User: The target is an acyl carrier protein from Actinomycetes.

Target sequence: MNDQATQAVVGYLVEAITTRLENVDLPADPVTGDSAFEDLGLDSINLVELALLVERELRVVVTDAQLAEWGTVGAAGAHIAASVTDSSVVPQPANPGGAS

Starting minibinder: PSEEEILAREVEELYAEVMRLIEEKGSRASPETRRRIARAMRKYEEAKSRGNLENAFRALELAYEEIEAV

This is the structural model for those sequences.
Amino acid sequence: MNDQATQAVVGYLVEAITTRLENVDLPADPVTGDSAFEDLGLDSINLVELALLVERELRVVVTDAQLAEWGTVGAAGAHIAASVTDSSVVPQPANPGGAS
Amino acid sequence: PSEEEILAREVEELYAEVMRLIEEKGSRASPETRRRIARAMRKYEEAKSRGNLENAFRALELAYEEIEAV
Repeated sequence: MNDQATQAVVGYLVEAITTRLENVDLPADPVTGDSAFEDLGLDSINLVELALLVERELRVVVTDAQLAEWGTVGAAGAHIAASVTDSSVVPQPANPGGAS
Repeated sequence: PSEEEILAREVEELYAEVMRLIEEKGSRASPETRRRIARAMRKYEEAKSRGNLENAFRALELAYEEIEAV
């Protein structure tokens, strides 16, 4: 049950990282839940961007420090999913490389 | 003063210092540095408009670090 919400948030995070963040020089490997933010080359302002997207679209307040502390897309997804009290507002993840 | 009031004042003070530095030396920054500063300032405005003082302050710190190094 909670795994589905976590995977929806992870999918959202993957899509946001790959298509919505500015000045991101991602590695050739696909972004997955196992990806560490540090290994993706995300700088601190990328994490602020991601935090603001999460707050706006998922209604969960997070900070760049929390994202960095959680370390990976999957860990962030699990923590964010646990904070979502209304799962109906969680966007369904799109495939990586969707319209941008 | 509450923690929120202290942070709000610190946000305003850091904003003023960042803007002063941009006026002083922004024209000497590389195009890449100017883009990073502009992006950070836009994130500051977004966070501030939502009342997220921690992310607003953090965005200003990032802009400050960029312009200070110029």

All structures and binding outcomes here are computer predictions, not measurements.

Does R50M in the binder strengthen or weaken the complex?

Advisor: It strengthens the predicted complex, and this mutant becomes the working design. The starting binder has no reliable placement on the target, whereas M50, in helix 2, rests against target L52, E55 and R56. Methionine probably suits the leucine and avoids putting a positive charge beside R56.

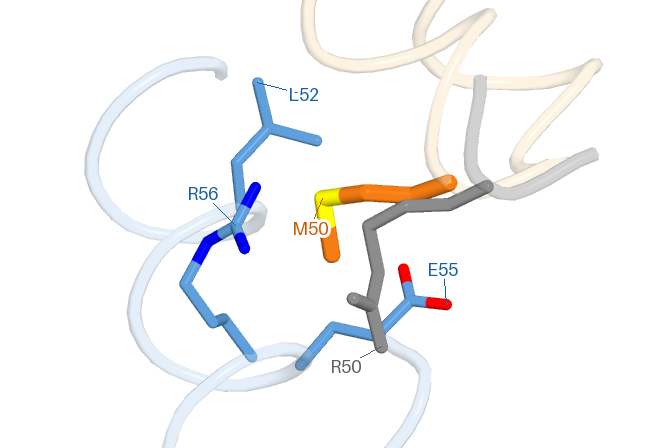
R50M with target L52, E55 and R56, showing the old side chain in gray, the new one in orange and target residues in blue. Throughout, dashed lines are the polar contacts of just the one model drawn; a bond that most other predictions lack is treated as absent in the text.

User: Would R36S be preferred over the working design for engaging the target?

Advisor: No, the working design is predicted to bind far better. R36 in binder helix 2 only grazes target I45, yet with serine the binder has no dependable docking position. That light contact does not explain so large a loss.

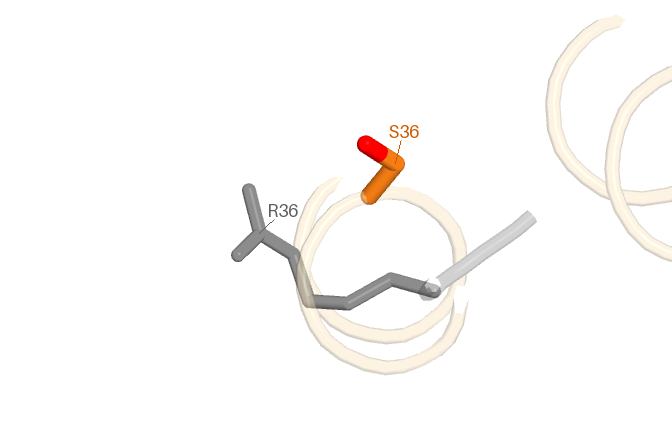
R36S, with no target residue near enough to be drawn.

User: How does E46Y rate: helpful, harmful or neutral?

Advisor: Very harmful to predicted binding. Binder E46, in helix 2, just brushes target L52, and tyrosine leaves the binder's placement uncertain. A bulky ring may be hard to accommodate here.

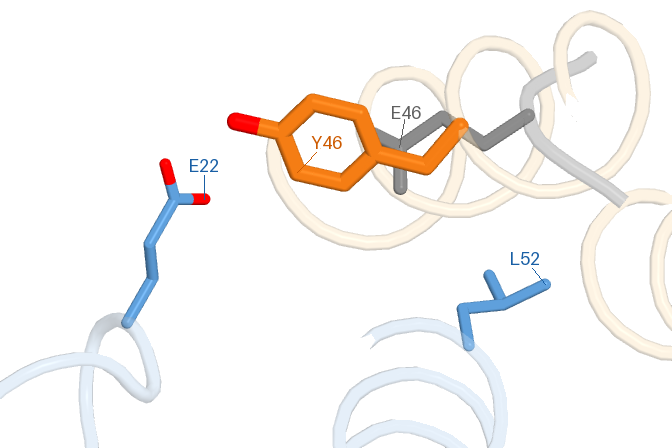
E46Y with target E22 and L52.

User: Does the K43E mutant bind less well than the working design?

Advisor: Yes, far less well in the prediction. K43 in helix 2 lies against target V48, E49 and L52, while the mutant yields no convincing complex. Glutamate would bring a negative charge next to E49 and offer less hydrocarbon to the two nonpolar residues, which may account for the loss.

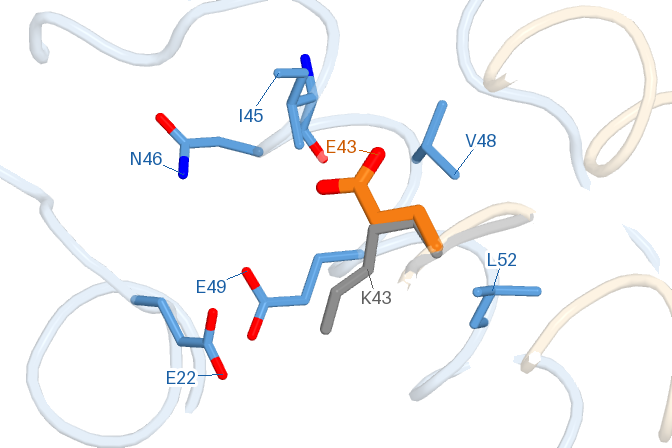
K43E laid onto the earlier design's pose, with target E22, I45, N46, V48, E49 and L52.

User: Is the complex stronger or weaker with A40K?

Advisor: Neither, as modelled, so A40 stays. Alanine and lysine at this helix 2 position both touch target I45. Nearby, binder K43 takes over from R39 in contacting I45, and R39 gains a hydrogen bond to the backbone of target E22. These shifts seem to balance out.

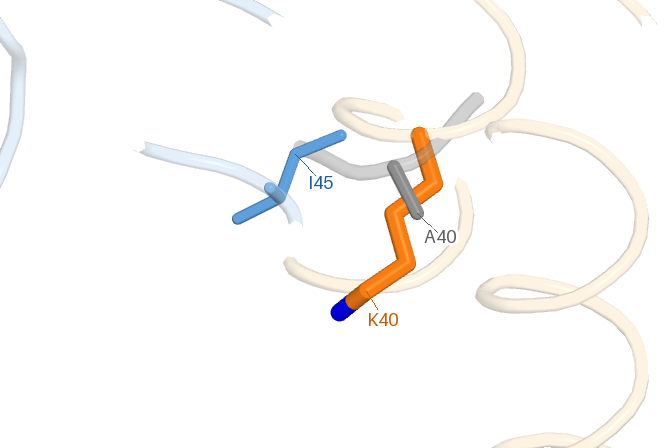
A40K with target I45.

User: Would K43L be favored over the working design?

Advisor: Yes, it is predicted to bind far better, and the working design becomes K43L/R50M. Leucine meets the same target residues as lysine: V48, E49 and L52. The likely advantage is that it covers this largely nonpolar patch without burying a charge. Meanwhile, binder R39 trades its salt bridge with target D43 for a hydrogen bond to the E22 backbone, and binder A40 loses contact with target I45.

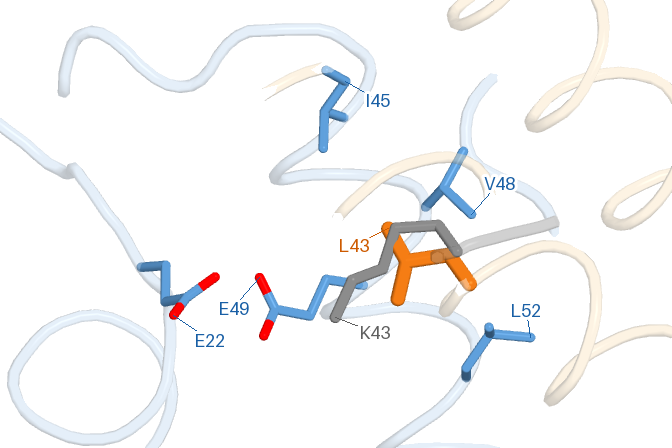
K43L with target E22, I45, V48, E49 and L52.

User: Does L43A help, hurt or make no difference?

Advisor: It hurts predicted binding. Where leucine sits against target V48, E49 and L52, alanine only skims V48 and L52. Binder R39 also loses its hydrogen bond to target E22, while binder M50 and N55 lose contact with target E55 and T63, respectively. Position 43 appears to need bulk as well as nonpolar character.

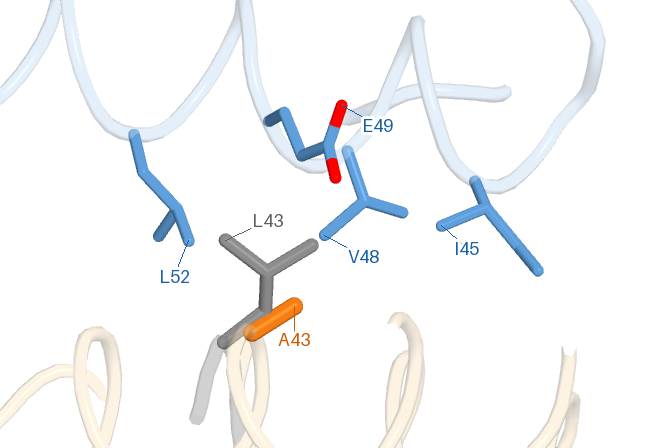
L43A with target I45, V48, E49 and L52.

User: Is R35K/R58Y/L62Q a poorer binder than the working design?

Advisor: Yes, it is expected to be much poorer, and it cannot be placed with confidence. Beforehand, R35 in helix 2 scarcely reaches target N23. In helix 3, R58 forms a salt bridge with target D64, and L62 leans on target S44 and I45. Losing the charge pair or the nonpolar contact could matter, but this mutant cannot separate the three mutations.

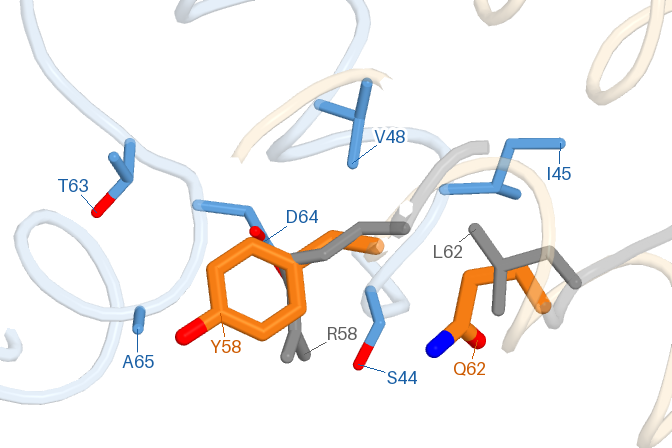
R58Y and L62Q with target S44, I45, V48, T63, D64 and A65.

User: Does R58Y alone strengthen or weaken the complex?

Advisor: It greatly weakens the modelled complex. Tyrosine still touches target D64 and also reaches V48, and binder N55 gains a hydrogen bond to the D64 backbone. The salt bridge is gone, however, and the new contacts apparently cannot replace it. R58Y is thus damaging by itself, while the effects of R35K and L62Q remain unknown.

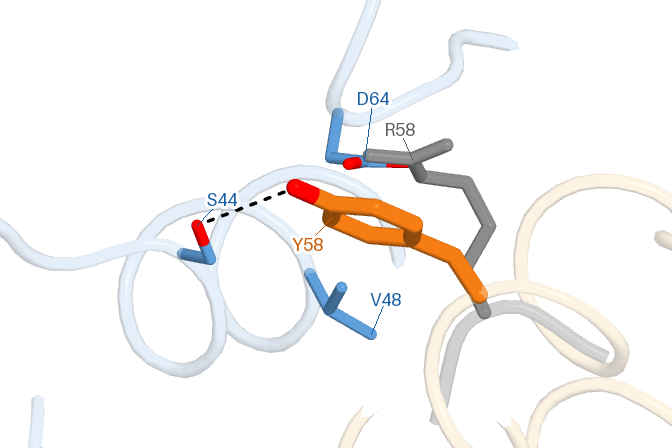
R58Y with target S44, V48 and D64.

User: Would R36A be a better choice than the working design?

Advisor: No, the prediction strongly favors the working design. Binder R36 rests on target I45, whereas the mutant docks differently, with A36 against target L52. Together with R36S, this suggests that the long arginine helps set the binder's orientation.

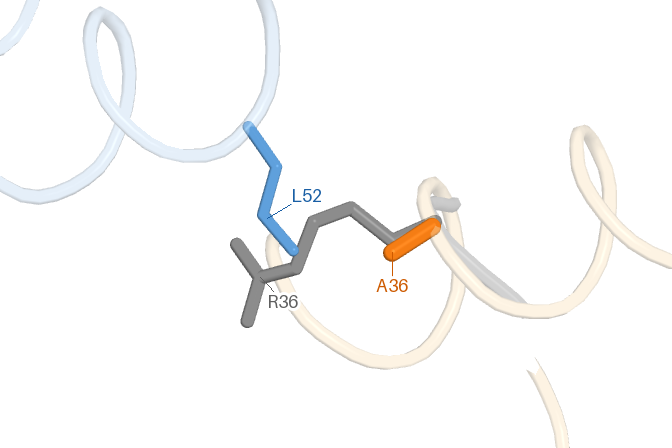
R36A with target L52, the old binder laid onto the new pose.

User: How would you rate R39Q/E54Q/E68D?

Advisor: It helps predicted binding greatly, and all three mutations join the working design. In helix 2, Q39 gives up arginine's salt bridge and packing with target E22 but keeps the hydrogen bond to its backbone and the contact with I45. It also settles against target N23 and hydrogen bonds to both N23 and E49, as suits an amide that can donate and accept.

In helix 3, E54 faintly touches target T63, Q54 has no lasting contact, and position 68 has none before or after. Binder N55 loses its contact with T63. Q39 is a plausible source of the gain, but no mutant isolates it.

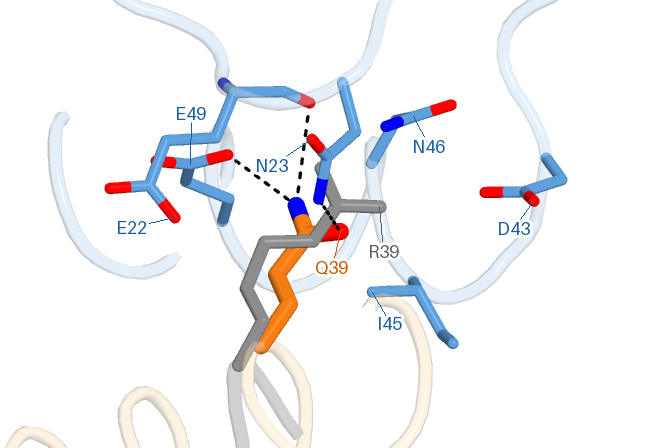
R39Q with target E22, N23, D43, I45, N46 and E49.

User: Does E46R bind less well than this working design?

Advisor: No, about as well by prediction, and E46 is kept. Both side chains lie on target L52, but glutamate pairs with target R56 and arginine with target E49. With a partner of each sign within reach, this position seems to accept either charge.

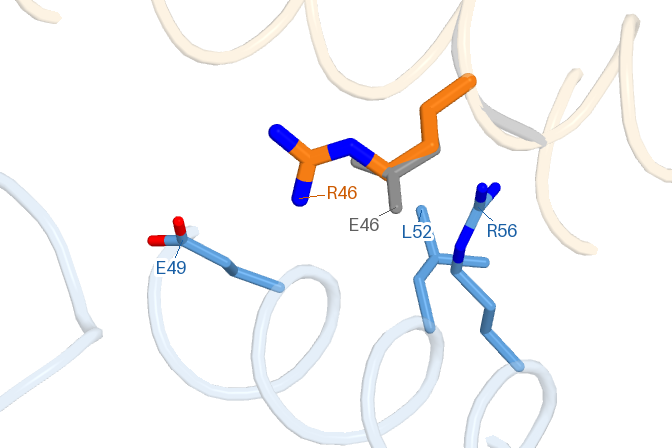
E46R with target E49, L52 and R56.

User: Does E46W make the complex stronger or weaker?

Advisor: Much weaker, as computed. Tryptophan spreads over target L52, L53 and R56, but the salt bridge to R56 disappears, as does the packing of binder N52 against target E55. As with tyrosine, an aromatic ring seems a poor substitute for a charged side chain here.

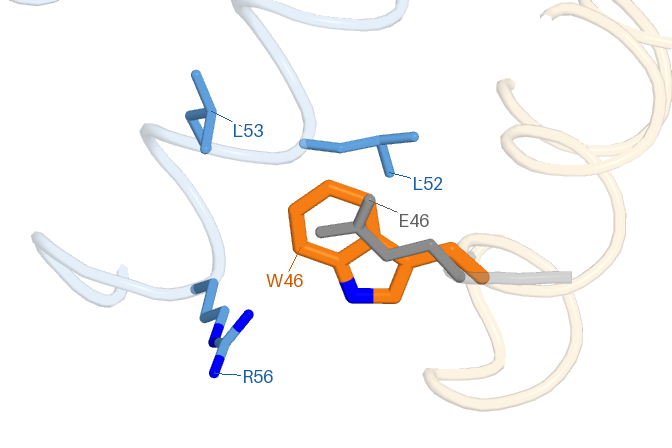
E46W with target L52, L53 and R56.

User: Would E46D be preferred over the working design?

Advisor: No, neither is predicted to bind better, so E46 stays. The shorter aspartate keeps the salt bridge with target R56 and gives up the contact with L52. That suggests the charge pair matters more than packing at this position.

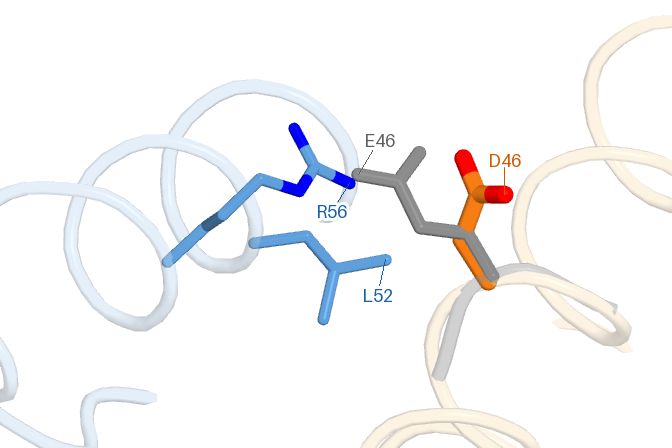
E46D with target L52 and R56.

User: Is A47P helpful, harmful or neutral?

Advisor: It does severe harm to modelled binding. Proline touches target L52 as alanine does, but binder E46 and M50 both come away from that leucine, while binder L62 gains contact with target V48. Proline lacks the backbone NH needed for helical hydrogen bonding, so it probably distorts helix 2.

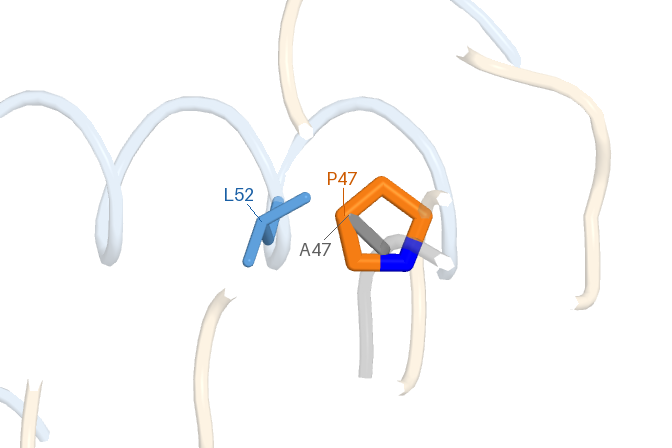
A47P with target L52.

User: Does the A59L mutant hold the target less well than the working design?

Advisor: No, predicted binding is about equal, and A59 is retained. This helix 3 alanine has no consistent target contact. In the mutant, L59 and binder N55 both reach target V48, but binder L43 leaves it, and binder E46 and M50 leave target L52. The added bulk appears merely to redistribute the packing.

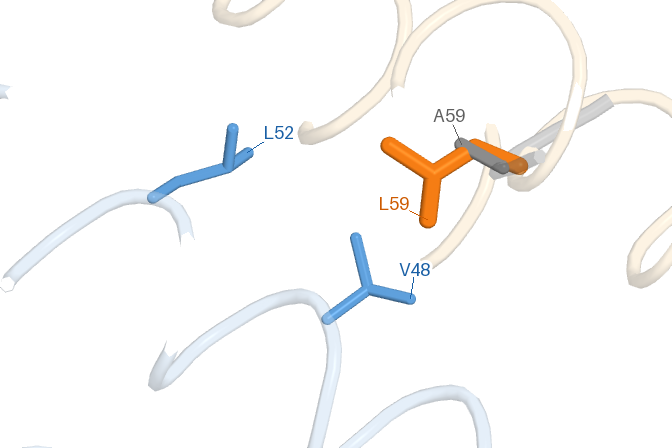
A59L with target V48 and L52.

User: Does R58F strengthen or weaken the complex?

Advisor: It sharply weakens the predicted complex. Phenylalanine lies against target T63, losing both the packing and the salt bridge that arginine makes with D64. Like R58Y, it points to a need for positive charge here.

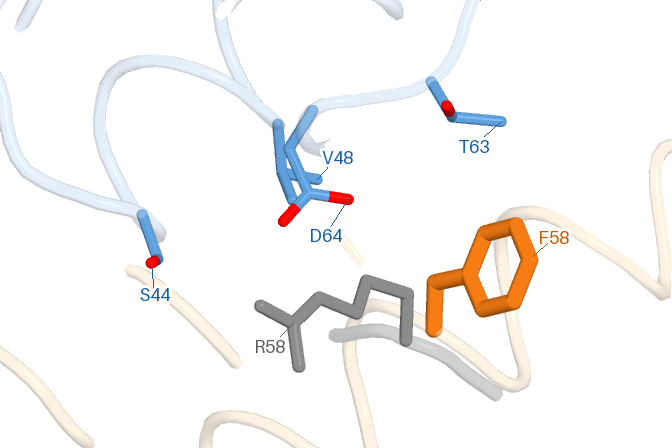
R58F with target S44, V48, T63 and D64.

User: Which design comes out best overall?

Advisor: R39Q/K43L/R50M/E54Q/E68D, which has a confidently modelled interface and is predicted to bind far better than the starting design.

Its sequence: PSEEEILAREVEELYAEVMRLIEEKGSRASPETRRRIAQAMRLYEEAKSMGNLQNAFRALELAYEEIDAV

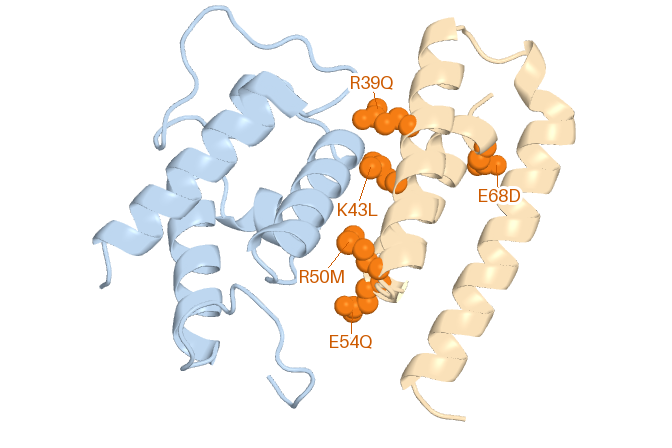
The whole final complex, with the target pale blue, the binder pale orange and the side chains that differ from the start as orange spheres.

User: What does this target want from a binder?

Advisor: The predictions favor nonpolar cover over the target's helical I45, V48 and L52. Leucine at binder position 43 and methionine at 50 have the clearest support, with A47 and L62 also lying on this surface.

Around that patch, they favor polar partners: arginine at binder 58 for target D64, arginine at 36 for target D43 and I45, and a charged residue at 46 for target R56 or E49. Glutamine at 39 hydrogen bonds to target E22, N23 and E49, though its benefit is seen only in combination. Binder R42, N52 and N55 make polar contacts with target E22, E55 and the V62 backbone, respectively, but are untested by mutation.

The predictions argue against small residues at binder 36, glutamate or alanine at 43, aromatic rings at 46 or 58, and proline at 47.